# Shaping a nanobody against an LprI-like protein from Serratia

The surface this nanobody covers is built from helices, where charged side chains lie among alanines, leucines and other nonpolar residues. It belongs to a Serratia protein containing a lysozyme inhibitor LprI-like N-terminal domain, and the sequence shown may be only one domain. All structures and binding outcomes here are computed predictions, not laboratory measurements.

The target: MKIKMLAAALVFAATPAFVSAAPAATQDTEQNVLMKYQYSKTYMQCMDKDGGNTPGAAACIEAEFKLWDARLNKAYKESLKFKAAPKAWREAQRNWLKFKDSQCLALVAAPHGSGDALDSASCQLNMTIDRTLQLESNDWPVS

The starting binder: QVQLQESGGGLVQAGGSLRLSCAASGNTYSYSIMGWYRQAPGKEREFVAAITRDGNTAYADSVKGRFTISRDNAKNTVYLQMNSLKPEDTAVYYCASLSKGYWGQGTQVTVSS

Predicted complex (target, then binder):
């Protein structure tokens, strides 16, 4: 099973550090990162116009995060209303918030240039998008 | 509108200590990850330390064991205790919200040999 271990190690070593970087170059192309995350048209226009420097990119990420955070909160409240186990869903969301912070902290632990804070901010946006879509797509109400 | 204000910088001799503070104004819920970066003249800004709301920490290898990051969530304030300071620690130190990608204006730390 050495082949599986080597493939998993290579994927693990190459993938996590690069998936969170928004508009910066990653091992994935910028186009693949954008297609992976369902960014709004407004975000893509903001990054095209103002994303060429750190303050501009941070502002674009913050605006998109506010949109997705509101959408996440709506999806979460609907999960509490229509799922059989609201206590378990509250606990899952609490643990997801802690996981998001720990994962995004891990991405900025190594010394890098001024873009390290952008990497953490982009990480939090992308994880919020993923969680929102997961909550919206996971559950039909159980009758 | 979020603002970050650093304080506590200054001149200190090698082997000395300083404590930096960063007060954040605005919505405290938005500060789940806070940290410190530094920039020496002619060098790129580098990560120093960060802390989550729940108290998880990370440190650059160059400061591990000498610097301690902490936070007071009730005061919306993050601290950097810097001990055993070296001339290589001379830099402008920036408070940062890693949740939002914001930076403070920075505070100068100068360590004389």
């Amino acid at each position: 099973m050495k082949i599986k271990m080597l493939a998993a190690a290579l994927v693990f070593a190459a993938t996590p550090a690069f998936v969170s970087a928004a508009p910066a170059a990653t091992q994935d192309t910028e186009q693949n990162v954008l297609m992976k995350y369902q960014y709004s048209k407004t975000y893509m226009q903001c990054m095209d116009k103002d994303g060429g420097n750190t303050p501009g990119a941070a502002a674009c990420i913050e605006a998109e995060f506010k949109l997705w955070d509101a959408r996440l909160n709506k999806a979460y409240k609907e999960s509490l209303k229509f799922k059989a186990a609201p206590k378990a869903w509250r606990e899952a969301q609490r643990n997801w918030l802690k996981f998001k912070d720990s994962q995004c902290l891990a991405l900025v632990a190594a010394p890098h240039g001024s873009g390290d804070a952008l990497d953490s901010a982009s990480c939090q946006l992308n994880m919020t998008i993923d969680r929102t879509l997961q909550l919206e797509s996971n559950d039909w109400p159980v009758s | 509108q979020v603002q970050l204000q650093e304080s506590g910088g200054g001149l200190v001799q090698a082997g000395g200590s300083l404590r930096l503070s960063c007060a954040a104004s605005g919505n405290t819920y938005s500060y789940s990850i806070m940290g410190w970066y530094r920039q020496a003249p002619g060098k790129e800004r580098e990560f120093v330390a960060a802390i989550t709301r729940d108290g998880n920490t990370a440190y650059a290898d160059s400061v591990k064991g000498r610097f301690t990051i902490s936070r007071d969530n009730a005061k919306n304030t993050v601290y950097l205790q810097m001990n055993s300071l070296k001339p290589e620690d001379t830099a402008v130190y920036y408070c940062a919200s890693l949740s939002k990608g914001y930076w403070g204006q920075g505070t100068q730390v100068t360590v004389s040999s």

Numbering runs sequentially along each chain and follows no antibody scheme. Every swap changes the binder, and each step is compared with the working design, the best so far.

## 1. L98S

The binder's Leu98, in CDR3, rests against the target's Val108 and Ser120, while its backbone hydrogen-bonds to Ser120 and Ala121. Is L98S favourable for binding?

No, it is predicted to be highly unfavourable, and is dropped. The binder no longer finds a convincing placement. Serine has the same backbone groups, so the loss of leucine's nonpolar bulk is the likely cause.

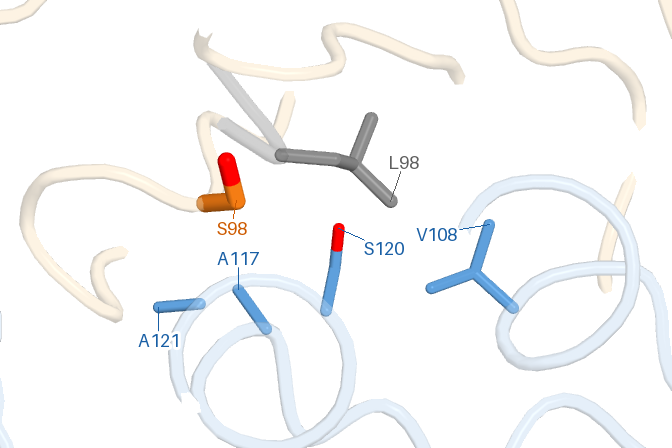
L98S near the target's Val108, Ala117, Ser120 and Ala121, with the old side chain gray, the new one orange and target residues blue. Throughout, dashed lines are the polar contacts of just the one model drawn; a bond that most other predictions lack is treated as absent in the text.

## 2. A50V

The binder's Ala50, in CDR2, only grazes the target's Leu105. Does A50V enhance binding?

No, it sharply reduces predicted binding, so alanine stays. There is no reliable model of the complex to inspect, but valine's two extra methyl groups may crowd a tight space.

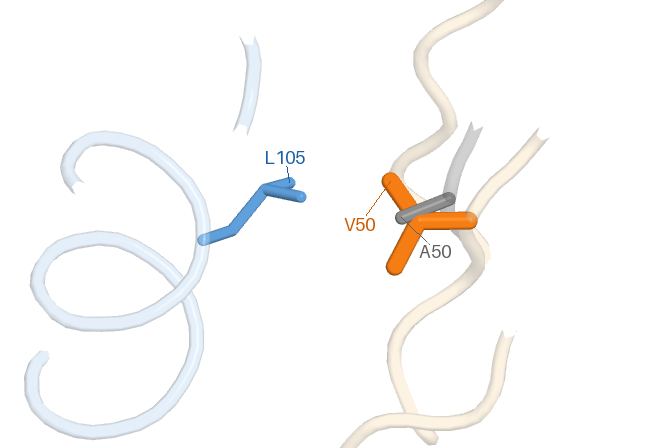
A50V beside the target's Leu105.

## 3. S99D

The binder's Ser99, in CDR3, brushes the target's Ala121 and Gln124. Does S99D strengthen binding?

No, modelled binding gets weaker, and the swap is discarded. Aspartate packs against Gln124, but the binder's Ser32 loses its hydrogen bond to the target's Asp101, and CDR2 contacts with the target's Leu105 and Lys98 disappear. The larger, charged side chain may shift how the binder sits.

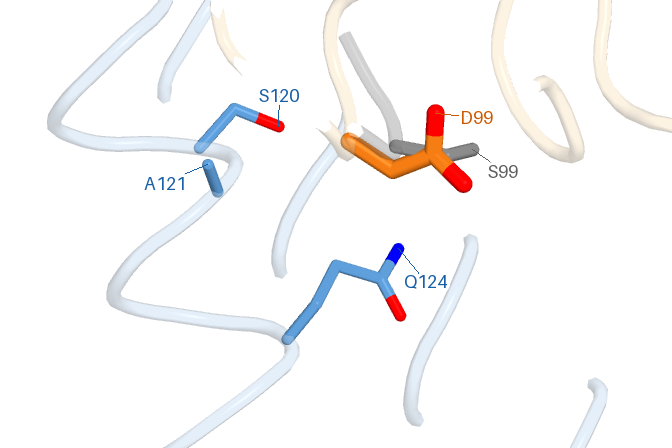
S99D with the target's Ser120, Ala121 and Gln124.

## 4. I33V and K100I

The binder's Ile33, in CDR1, lies against the target's Asp101, Cys104 and Leu105. Its Lys100, in CDR3, forms a salt bridge with the target's Glu62. Could I33V with K100I cost it some grip?

No, the predicted grip tightens, and both swaps enter the working design. Val33 touches only Asp101, Ile100 packs against Glu62, and the binder's Thr52 leaves Leu105. The thinner contacts do not explain the gain, and neither swap can be credited alone. Exposed salt bridges often contribute little, because water competes for both charges.

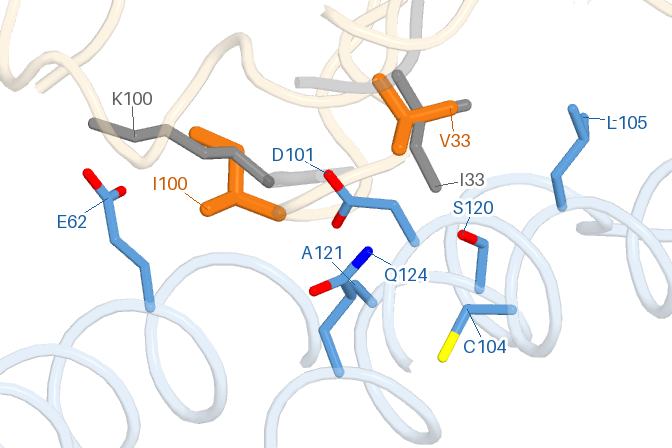
I33V and K100I among the target's Glu62, Asp101, Cys104, Leu105, Ser120, Ala121 and Gln124.

## 5. L98T

The binder's Leu98 now leans on the target's Val108 and keeps its backbone bonds to Ser120 and Ala121. Is L98T harmful or helpful?

Very harmful, the prediction says, so leucine remains. Threonine holds only the backbone bond to Ala121. The binder's Thr52 regains the target's Leu105, but its Tyr37 loses the target's Asp116. Threonine is probably too short and polar to replace leucine against Val108.

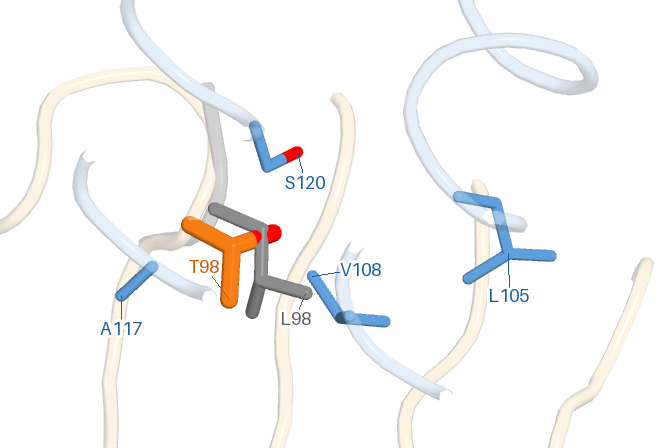
L98T near the target's Leu105, Val108, Ala117 and Ser120.

## 6. G101A

The binder's Gly101, in CDR3, makes only faint contact with the target's Ala58, Ala117, Leu118 and Ala121. Would G101A be a favourable change?

Yes, it is computed to be favourable, and it is carried forward. The new methyl group settles against Ala117 and Leu118. The binder's Tyr37 trades the target's Asp116 for packing and a backbone hydrogen bond at Gly115, and its Ala50 meets the target's Leu105. Alanine plausibly fills a small nonpolar gap while stiffening the loop.

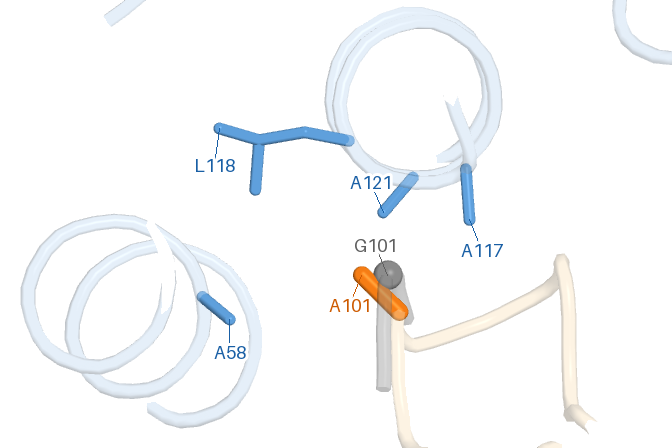
G101A with the target's Ala58, Ala117, Leu118 and Ala121.

## 7. S97I

The binder's Ser97, at the base of CDR3, just reaches the target's Ala117. Does the S97I variant bind better?

No, predicted binding falls, and serine stays. Isoleucine finds no lasting contact with the target. The binder's Ser99 gains the target's Gln124, but the new contacts of its Tyr37 and Ala50 vanish. The added bulk may disturb the loop from within.

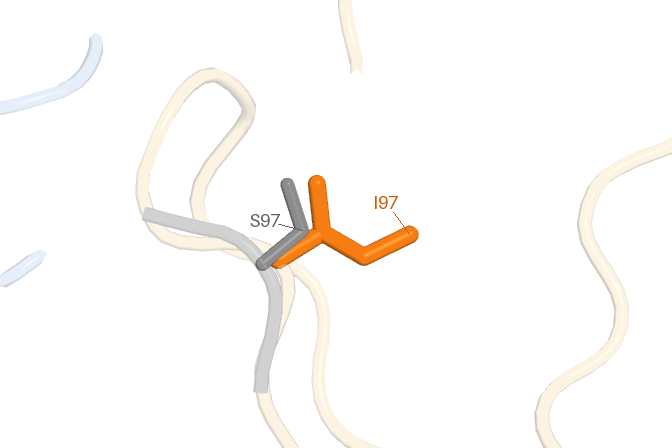
S97I, with no target residue close enough to be drawn.

## 8. L98T

With Ala101 in place, the binder's Leu98 packs against the target's Val108 and Ser120, and its backbone bonds to Ser120. Does L98T strengthen binding in this setting?

No, modelled binding gets much weaker, and the swap is again rejected. Threonine makes backbone bonds to both Ser120 and Ala121 but loses the packing. Those bonds apparently cannot make up for leucine's side chain.

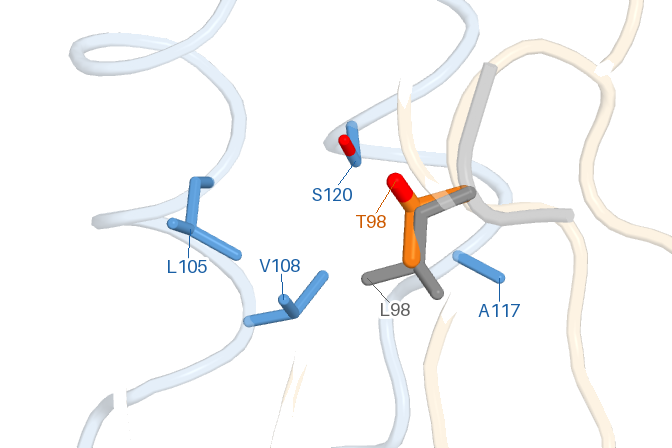
L98T beside the target's Leu105, Val108, Ala117 and Ser120.

## 9. Y29S

The binder's Tyr29, in CDR1, lies against the target's Phe65 and Lys66. Could Y29S loosen the binder's hold?

No, the hold is predicted to tighten, and Ser29 joins the working design. Serine still touches Phe65 and adds a hydrogen bond to the target's Asp69. The binder's Ile100 now reaches Phe65 too, though its Ala50 loses the target's Leu105. A small hydroxyl suits the carboxylate, and removing the ring may let CDR3 approach.

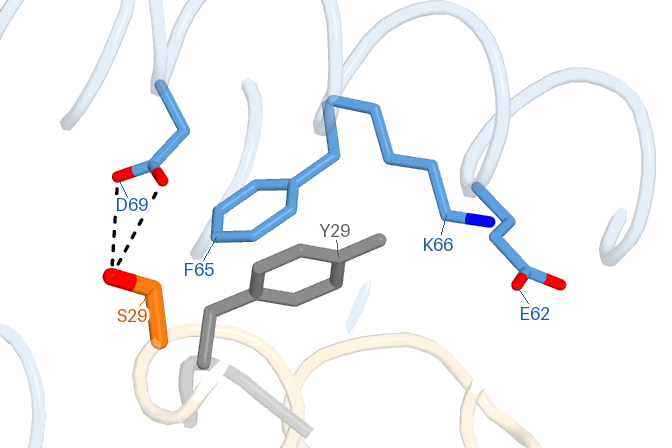
Y29S with the target's Glu62, Phe65, Lys66 and Asp69.

## 10. S99G

The binder's Ser99 still only skims the target's Ala121 and Gln124. Does S99G help or harm?

It appears to do great harm to predicted binding, and is set aside. Glycine skims the same residues, so the contacts offer no explanation. Its flexibility may unsettle the loop that presents Leu98 and Ile100.

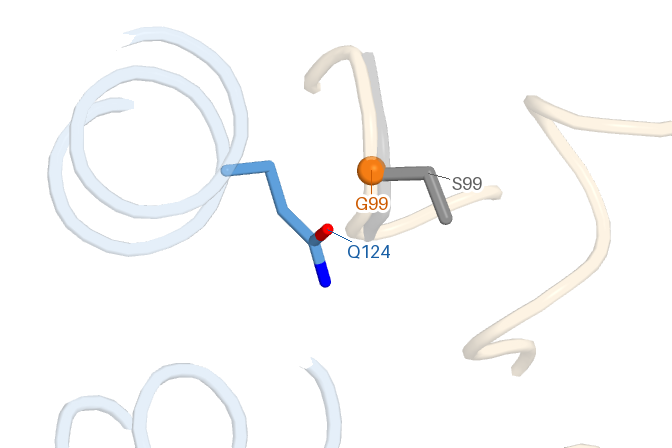
S99G beside the target's Gln124.

## 11. T57A and S99H

The binder's Thr57, in CDR2, lightly touches the target's Leu105, as its Ser99 does the target's Ala121 and Gln124. Is T57A with S99H favourable?

No, the pair is computed to be strongly unfavourable, and neither is kept. Ala57 has no stable target contact. His99 hydrogen-bonds to Gln124 and packs against it and the target's Phe65. Meanwhile the binder's Ser29 and Ile100 lose Phe65, and the bond to the target's Asp69 breaks. Histidine may displace better partners, though T57A could share the blame.

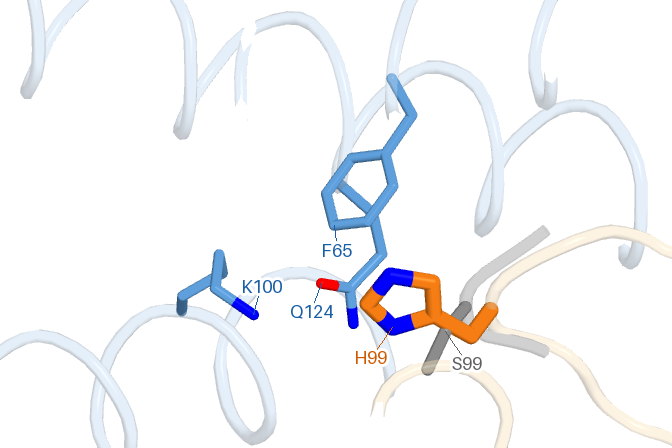
S99H with the target's Phe65, Lys100 and Gln124.

## 12. S30L

The binder's Ser30, in CDR1, sits at the fringe of the target's Phe65. Does S30L enhance binding?

No, predicted binding is essentially unaltered, so serine stays. Leucine packs against the target's Phe65 and Lys66, but the binder's Ser29 loses Phe65 and its Asp54 loses the target's Lys98. The gains and losses seem to cancel.

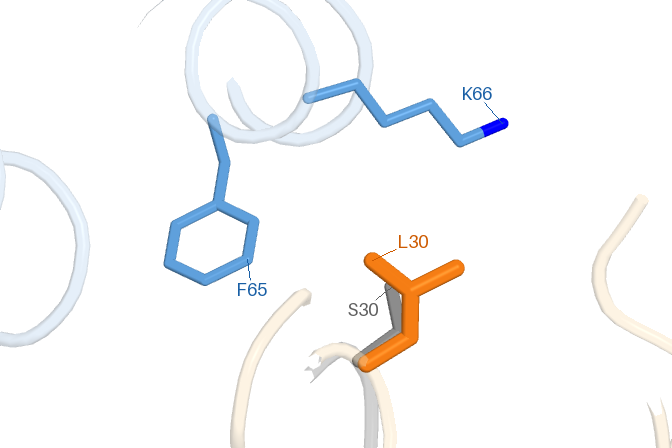
S30L near the target's Phe65 and Lys66.

## 13. T52G and I100A

The binder's Thr52, in CDR2, rests on the target's Asp101, and its Ile100 on the target's Glu62 and Phe65. Do T52G and I100A together strengthen binding?

No, predicted binding gets far weaker, and both are discarded. The model cannot place the binder with confidence. Trimming two contacting side chains probably removes too much packing, but their separate effects are unknown.

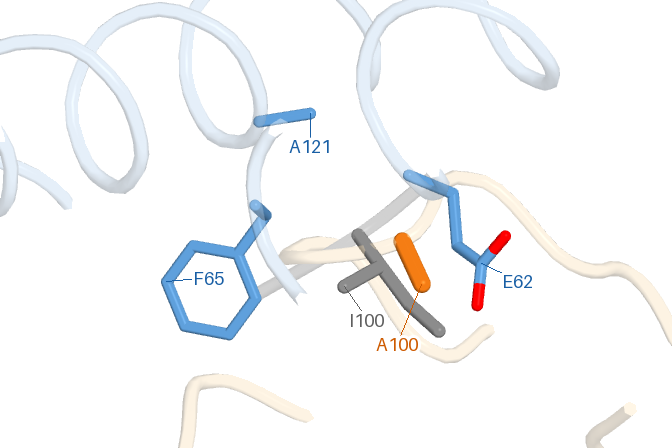
I100A with the target's Glu62, Phe65 and Ala121.

## 14. D54A

The binder's Asp54, in CDR2, lies against the target's Lys98. Could D54A cost some grip?

No, the modelled grip stays about as before, and the working design is unchanged. Alanine still touches the lysine, which suggests that the negative charge contributes little here.

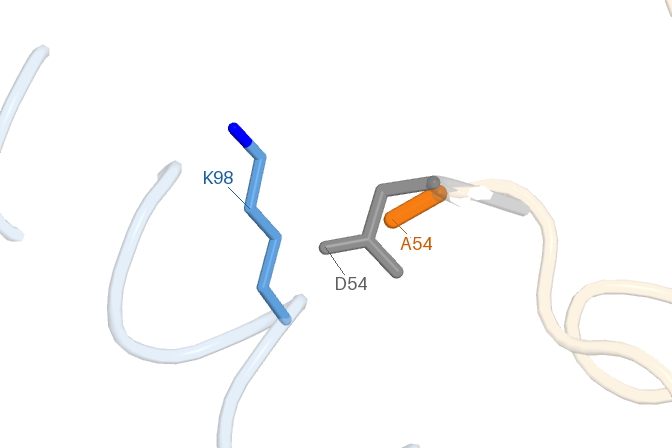
D54A beside the target's Lys98.

## 15. V33I and L98I

The binder's Val33 touches the target's Asp101. Its Leu98 packs against the target's Ser120, with backbone bonds to Ser120 and Ala121. Is V33I with L98I harmful or helpful?

Harmful, by the prediction, so both are left behind. Ile33 regains the target's Cys104 and Leu105, but Ile98 loses the backbone bonds and only brushes its neighbours. The binder's Phe47 and Ser99 gain contacts while its Tyr37, Ala58 and Ile100 lose some. Isoleucine branches next to the backbone and may fit position 98 poorly, although this step cannot separate the swaps.

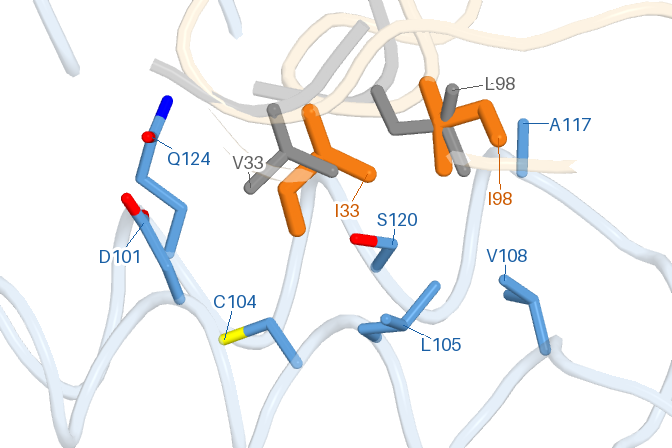
L98I and V33I among the target's Asp101, Cys104, Leu105, Val108, Ala117, Ser120 and Gln124.

## What this target asks of a binder

The best design comes from step 9 and carries Y29S, I33V, K100I and G101A. It has a confidently modelled interface and is predicted to bind far better than the start.

Its sequence: QVQLQESGGGLVQAGGSLRLSCAASGNTSSYSVMGWYRQAPGKEREFVAAITRDGNTAYADSVKGRFTISRDNAKNTVYLQMNSLKPEDTAVYYCASLSIAYWGQGTQVTVSS

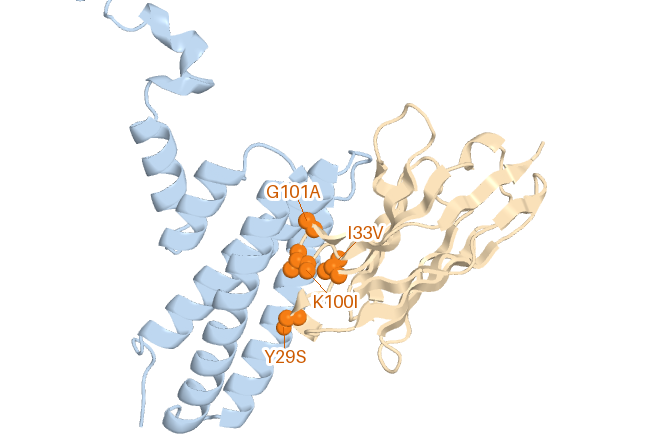
The final complex, with the target pale blue, the binder pale orange and side chains that differ from the start as orange spheres.

In the binder's CDR3, the predictions favor leucine at 98, its backbone bonded to the target's Ser120 and Ala121, and alanine at 101, against the target's Ala117 and Leu118. In CDR1 they favor serine at 29, facing the target's Asp69. The binder's Val33 and Ile100 are supported as a pair, the first meeting the target's Asp101 and the second its Glu62 and Phe65.

Around these, the binder's Ser32 and Asn56 hydrogen-bond to the target's Asp101 and Ser102, its Thr52 and Ala58 pack against Asp101 and Leu105, and its framework Tyr37 and Trp103 cover the target's Ala117. None of these binder residues is tested alone.

Binder positions 30 and 54 tolerate the swaps tried. The predictions argue against shorter, polar residues at 98, added bulk at 50 or 97, replacing Ser99, and trimming 52 and 100 together. On this surface, a side chain that hardly touches the target is not necessarily free to change.